Scientist: How does a binder grip a surface rich in glycine, where much of what is on offer is backbone? The target is an ATPase from Actinomycetes, possibly just one domain of it.

Target sequence: MSTPASIPVISGTVTVDVPLEHAFKFFTESFGSWWPTVFHIGQVDMADGVIEPREGGRWFEKGVDGSECDWGRVIAWDPPNKIVLTWQINGMFAFDADPDHASEIEIRFAPEGPDQTKVDVEHRNIERLVQGQGVYDGINQGGGWQANLDAYAAALANK

Starting binder, a 91-residue minibinder: SLDEFLEKFGETIKEDQEGVLEYFRDFREKYKGNKDVRKVLEKLIKVAEKFESIEEVKKKVKELIKDKEIKMLILLLIGFLIQHMEEKAAQ

The two are predicted to dock like this:
Amino acid sequence: MSTPASIPVISGTVTVDVPLEHAFKFFTESFGSWWPTVFHIGQVDMADGVIEPREGGRWFEKGVDGSECDWGRVIAWDPPNKIVLTWQINGMFAFDADPDHASEIEIRFAPEGPDQTKVDVEHRNIERLVQGQGVYDGINQGGGWQANLDAYAAALANK
Amino acid sequence: SLDEFLEKFGETIKEDQEGVLEYFRDFREKYKGNKDVRKVLEKLIKVAEKFESIEEVKKKVKELIKDKEIKMLILLLIGFLIQHMEEKAAQ
Repeated sequence: MSTPASIPVISGTVTVDVPLEHAFKFFTESFGSWWPTVFHIGQVDMADGVIEPREGGRWFEKGVDGSECDWGRVIAWDPPNKIVLTWQINGMFAFDADPDHASEIEIRFAPEGPDQTKVDVEHRNIERLVQGQGVYDGINQGGGWQANLDAYAAALANK
Repeated sequence: SLDEFLEKFGETIKEDQEGVLEYFRDFREKYKGNKDVRKVLEKLIKVAEKFESIEEVKKKVKELIKDKEIKMLILLLIGFLIQHMEEKAAQ
């Protein structure tokens, strides 16, 4: 018997004017260049953000002092079409290493022409997070992943 | 909705202003080396310190989130606070 999901999925979509492989590469390899750095978890200012390009890789930020703060893991790596990350920052602003407490963010890339790519984001399983309601409430009211996708698209357009 | 979310923030302050301030001040101290979190917490502390009414809280936060750079962080920290205070009250 399954417990009903009580926390909705947060989703977003954007279309960017670059080929599929370029969209995937910029999203992942240039993650630190487009992520809104105001939104980060570490206890010091953020110097960079990294998505390691492999299943089992880390998704983390680097602080200006050389510290690292994990946000989650890469649980699926399917370039140039898809990546699935865990989001493991709970409602206490803390990384929770327990995989049973990990929410998931799926990012899908699909061509809409030779020079155009649709990017879809789905943040699911937020109820798995300790105090996940607070995480959902804050992210959803803050514009969800659409705001971050808009930043990605803007950074891509200006490069 | 955003209005209902901010209503709940105001109610949370009204019910336990001292607890809200303790939460934000402890958080600020832990994150004092993170200028963005520190700055947002300083703004939220002022809102909670100067509590006059739920409606004034909503008005002040709506003004703060006009700044797109800090909107998500403000609302995220409010969400964390609300759930923290609800869990505290349930113990």

Colleague: It combines hydrogen bonds with nonpolar contact. The binder's loop around Asn34 follows the target's loop from His40 to Asp45, while its fifth helix lies along the target's helix around Gly138 and reaches target Phe39 and Phe93. All structures and binding effects here are a model's predictions, presumably reasonable but not measured.

Scientist: What happens with lysine in place of Asn34 and asparagine in place of Gln83 in the binder?

Colleague: Predicted affinity falls sharply, and the model cannot place the binder reliably. Asn34 hydrogen-bonds to target His40, Gly42 and Gln43, and Gln83 to the backbone of target Gln133 and Gly134. Disturbing both anchors may be too much.

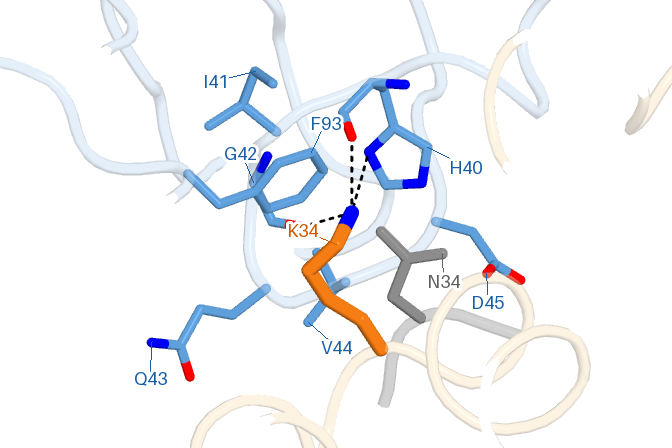
Lysine in place of Asn34 near target His40, Gly42 and Gln43, with the old side chain gray, the new one orange and target residues blue. Only one of the repeated predictions is pictured each time, with dashes for its possible hydrogen bonds; some don't hold up in repeat predictions, and the text doesn't count them.

Scientist: And tyrosine in place of Phe80?

Colleague: It is predicted to be harmless, with no gain either. The ring still meets target Gly91, Phe93, Gly134 and Val135. A new hydrogen bond to the target's Asn90 backbone is perhaps offset by contacts lost at binder Lys71 and Gln83.

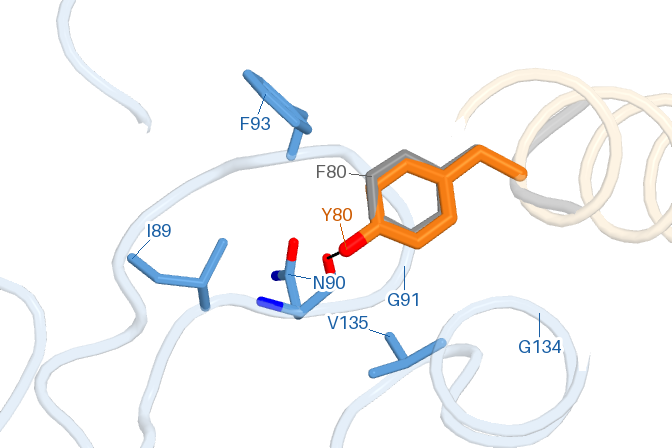
Tyrosine in place of Phe80, with target Asn90, Gly91, Phe93 and Val135.

Scientist: What about leucine in place of Asn34, with glutamate in place of Leu75?

Colleague: That candidate is far less likely to bind, by the model, and has no dependable bound structure. Leucine's side chain cannot hydrogen-bond as asparagine's does, and glutamate brings charge where Leu75 lies against target Gln141 and Gly142. Either could be responsible.

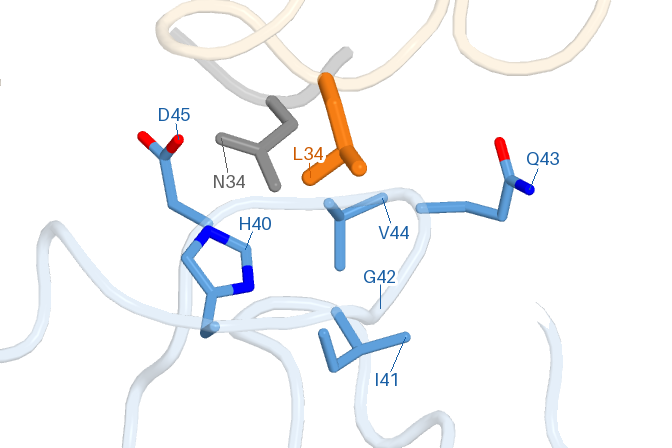
Leucine in place of Asn34, beside the target's loop from His40 to Asp45.

Scientist: Tyrosine in place of Phe27?

Colleague: Predicted affinity holds steady. The residue trades contact with target Phe93 for a hydrogen bond to the backbone of target Met92, while binder Val37 now touches Phe93. The exchange looks even.

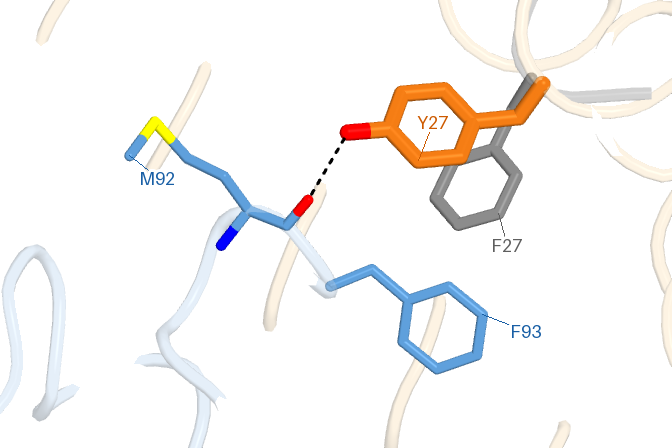
Tyrosine in place of Phe27, with target Met92 and Phe93.

Scientist: Serine in place of Asp36, early in the third helix?

Colleague: This is expected to help, and the candidate becomes the parent sequence, the baseline for comparison. Aspartate only rests against target Val38, whereas serine also hydrogen-bonds to its backbone. Binder Val37 and Leu77 gain contact with target Phe93. Removing a charge beside a nonpolar residue may contribute.

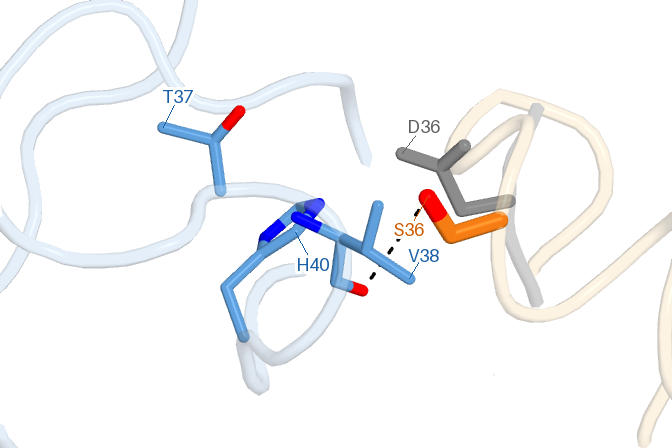
Serine in place of Asp36, with target Thr37, Val38 and His40.

Scientist: How does glutamate in place of Lys71 fare?

Colleague: It is expected to hurt. Lysine lies against target Gly142, but glutamate loses that contact and only grazes target Gln141. Its shorter, acidic side chain probably covers the glycine poorly.

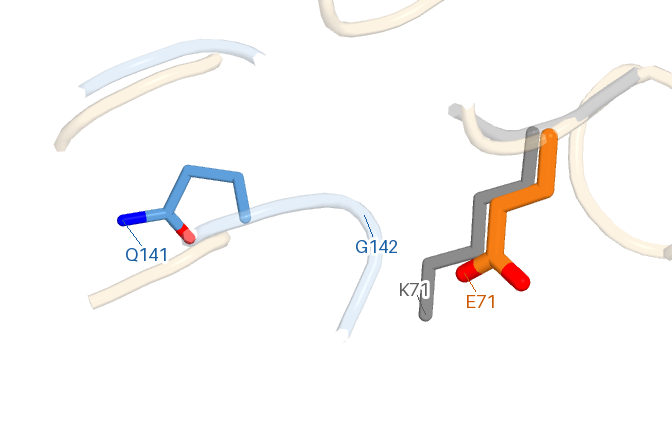
Glutamate in place of Lys71, near target Gln141 and Gly142.

Scientist: And asparagine in place of Gln83, alone?

Colleague: Predicted affinity falls. One carbon shorter, the amide bonds to target Gln131 and no longer to the backbone of target Gln133 and Gly134. Reach seems to matter.

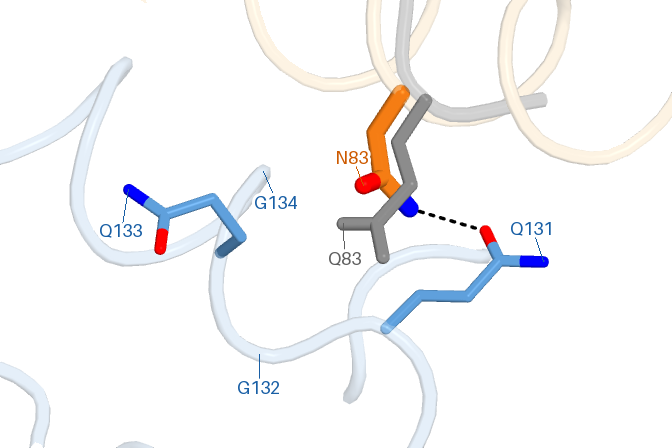
Asparagine in place of Gln83, beside target Gln131 through Gly134.

Scientist: Threonine in place of Ser1, plus leucine in place of Phe27?

Colleague: The pair is predicted to be harmful. Either residue at the binder's tip only brushes target Gln141. Leucine, however, loses phenylalanine's contact with target Phe93, and binder Leu77 lets go of that ring too. The missing aromatic is the likelier cause, though it is not isolated.

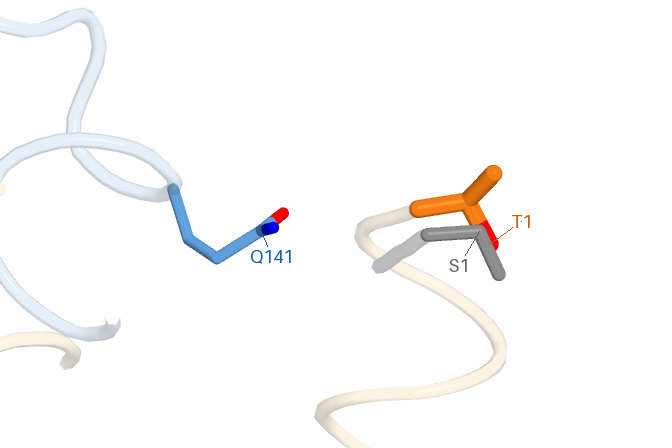
Threonine in place of Ser1, near target Gln141.

Scientist: What does threonine in place of Ser36 do?

Colleague: Predicted affinity drops steeply. Threonine still touches target Val38 but loses the backbone hydrogen bond, and binder Val37 leaves target Phe93. Branching so near the main chain may fit badly here.

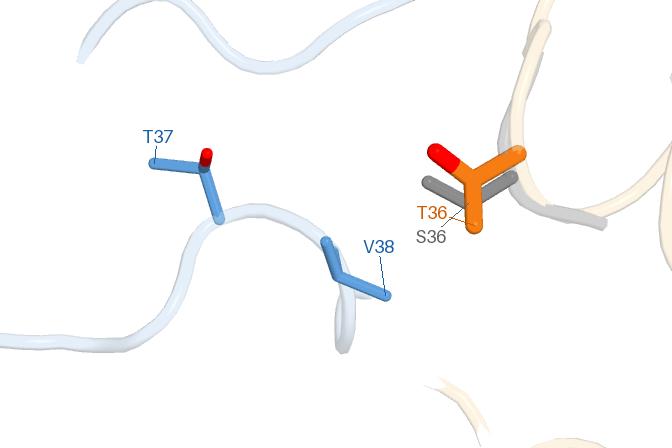
Threonine in place of Ser36, with target Thr37 and Val38.

Scientist: And tyrosine in place of Ser36?

Colleague: The binder is much more likely to bind, by the model, and this is the new parent sequence. Tyrosine gives up serine's hydrogen bond but spreads across target Thr37, Val38 and His40, so broad coverage apparently outweighs one bond. Nearby, binder Lys30, Tyr31 and Gly33 rearrange their contacts, gaining hydrogen bonds to target Gln43 and Met92 while Gly33 loses one to target Asp45.

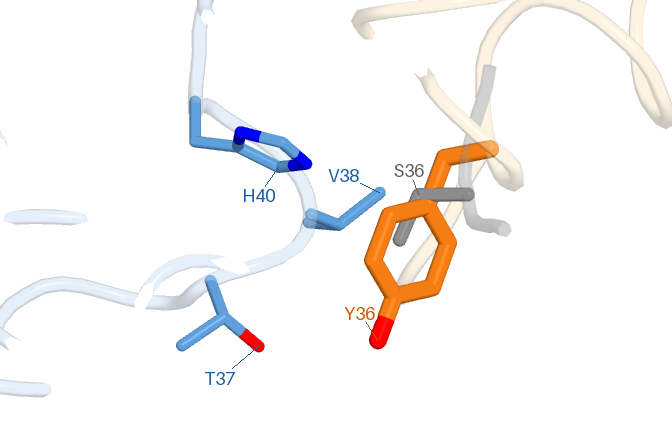
Tyrosine in place of Ser36, with target Thr37, Val38 and His40.

Scientist: Histidine in place of Tyr31?

Colleague: The predicted effect is neutral. Histidine keeps a ring against target Phe93, and a hydrogen bond to target Gln43 replaces those to the target's backbone at Met92 and Phe93. Either polar ring seems to serve.

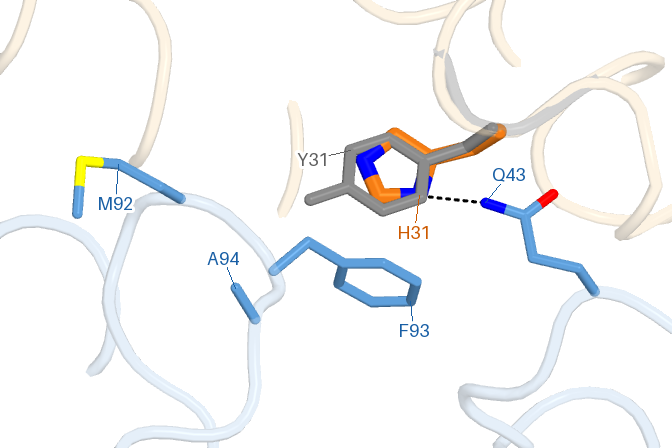
Histidine in place of Tyr31, with target Gln43, Met92 and Phe93.

Scientist: Asparagine in place of Phe5 and asparagine in place of Lys35?

Colleague: Together they are expected to hurt badly. Phe5's contact with target Asp137 and Gln141 shrinks to a hydrogen bond with Gln141, and Lys35's salt bridge to target Asp45 gives way to hydrogen bonding. The new bonds apparently cannot repay the losses, but the blame cannot be divided.

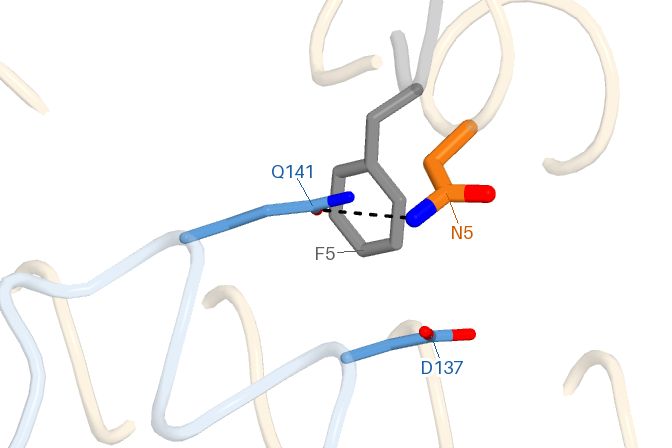
Asparagine in place of Phe5, with target Asp137 and Gln141.

Scientist: Arginine in place of Lys30, along with methionine in place of Ile70?

Colleague: This candidate is less likely to bind, by the model. Methionine makes fuller contact with target Val38, but arginine hardly reaches target Gln43, to which Lys30's backbone bonds. Binder Asn34 also loses a bond to the target's His40 backbone. Either substitution might unsettle that loop.

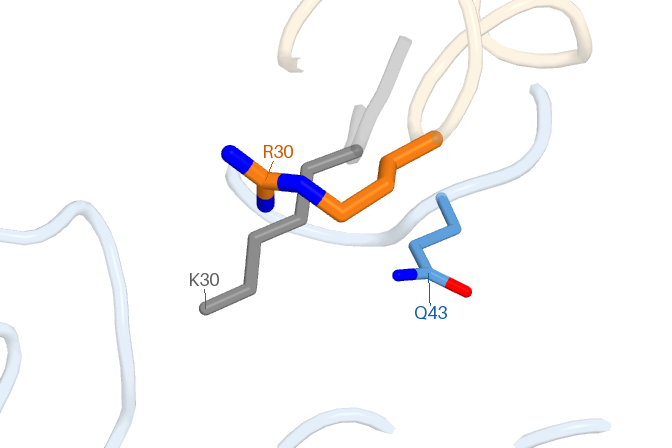
Arginine in place of Lys30, near target Gln43.

Scientist: Proline in place of Tyr31?

Colleague: That is predicted to be very harmful. A backbone hydrogen bond to target Gln43 appears, but the contact with target Phe93 goes, as do bonds from binder Lys30, Gly33 and Asn34 to the target's loop. Lacking a backbone NH, proline probably also distorts the end of the second helix.

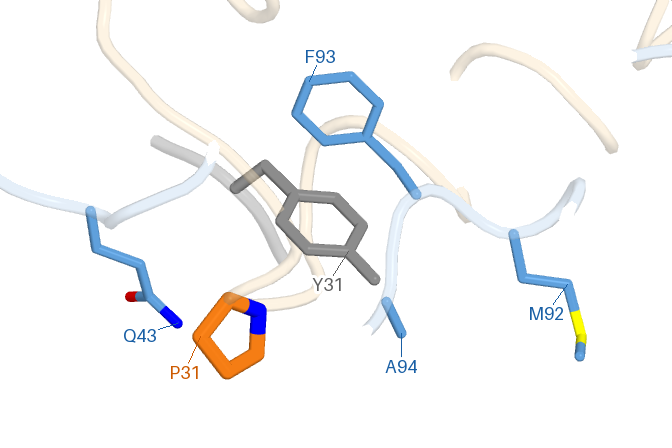
Proline in place of Tyr31, with target Gln43, Met92 and Phe93.

Scientist: Phenylalanine in place of Met72, with glycine in place of Glu87?

Colleague: Predicted affinity falls a long way. Phenylalanine meets the same target residues as methionine, Phe39, Ile139 and Gly142, while glycine loses glutamate's hydrogen bond to target Gln131. A rigid ring may fit poorly, or glycine may loosen the helix; the contacts do not settle it.

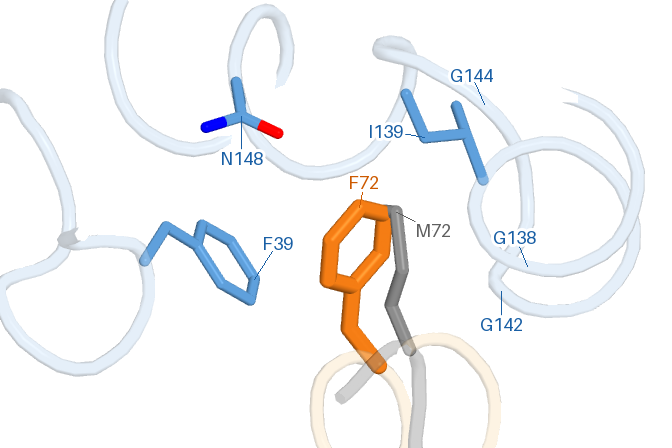
Phenylalanine in place of Met72, with target Phe39, Ile139 and Gly142.

Scientist: Methionine in place of Leu75, with isoleucine in place of Phe80?

Colleague: The combination is predicted to be helpful and becomes the parent sequence. Leucine touches only target Gln141 at this stage, while methionine also covers target Gly138 and Gly142. Isoleucine retains target Gly91, Phe93 and Val135 but loses Gly134, and binder Phe5 gains target Gly138. The helices may sit together more snugly, though neither substitution can take the credit alone.

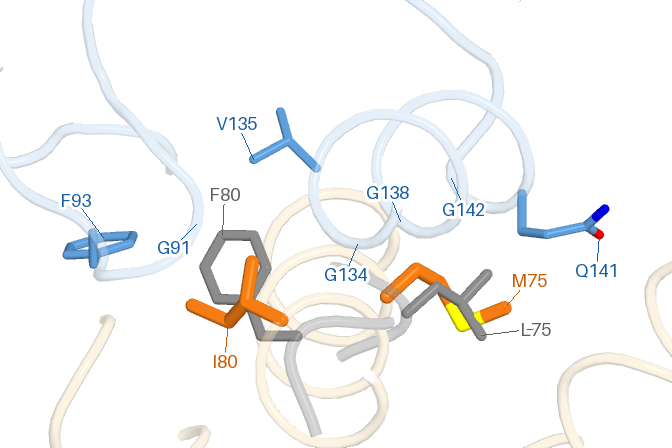
Methionine in place of Leu75 and isoleucine in place of Phe80, with target Phe93, Val135, Gly138, Gln141 and Gly142.

Scientist: Tyrosine in place of Lys30?

Colleague: Predicted affinity is essentially unchanged, so lysine stays. Both lie against target Gln43, and an added hydrogen bond from tyrosine's backbone brings no evident benefit.

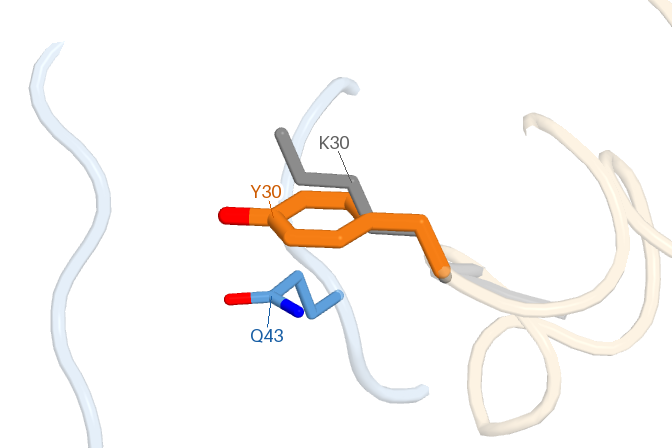
Tyrosine in place of Lys30, beside target Gln43.

Scientist: Leucine in place of Lys71?

Colleague: It is expected neither to help nor to hurt, and is not kept. Leucine preserves the contact with target Gly142 that glutamate loses, suggesting that covering the glycine matters more than positive charge.

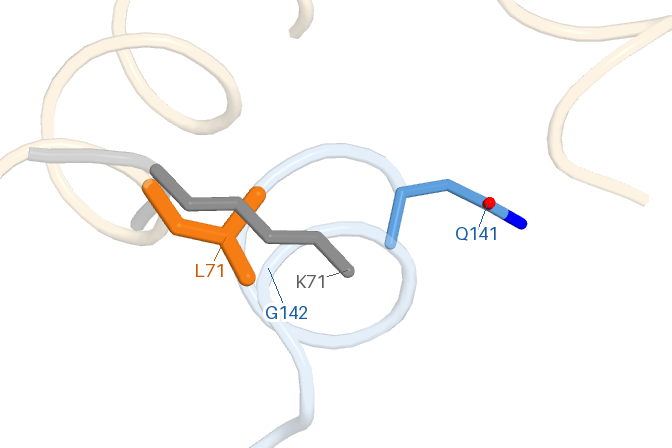
Leucine in place of Lys71, near target Gln141 and Gly142.

Scientist: Which design comes out best overall?

Colleague: The one with tyrosine in place of Asp36, methionine in place of Leu75 and isoleucine in place of Phe80. By the model, it is far more likely to bind than the starting binder, and its interface is confidently predicted.

Final sequence: SLDEFLEKFGETIKEDQEGVLEYFRDFREKYKGNKYVRKVLEKLIKVAEKFESIEEVKKKVKELIKDKEIKMLIMLLIGILIQHMEEKAAQ

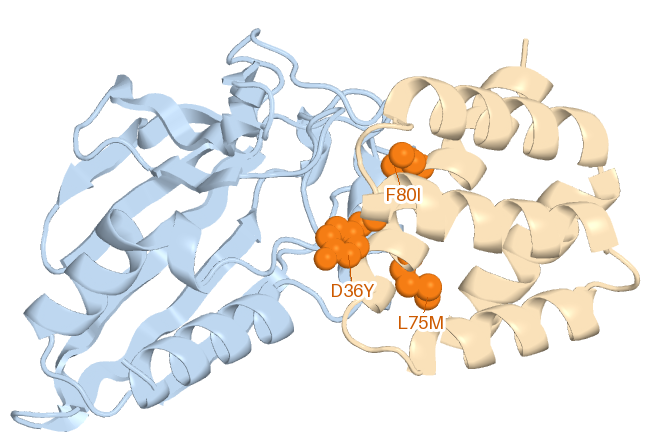
The final complex, with the target pale blue, the binder pale orange and side chains that differ from the start as orange spheres.

Scientist: So what does this target want from a binder?

Colleague: The predictions favor nonpolar coverage held in register by hydrogen bonds. Tyrosine at binder position 36, over target Thr37 and Val38, gives the largest gain. Position 31 suits a polar ring against target Phe93, and position 83 suits glutamine, long enough to reach the target's backbone. Along the fifth helix, Met75 and Ile80 are favored as a pair, and position 71 takes lysine or leucine over target Gly142.

The predictions also favor keeping binder Asn34 and Lys35 against the target's loop, Phe5 and Met72 against its helix, and an aromatic at position 27, although the evidence for these comes from paired substitutions. They disfavor proline at binder position 31, threonine at 36, glutamate at 71 and asparagine at 83. An extra hydrogen bond is no assurance of higher predicted affinity, especially when it costs an existing contact.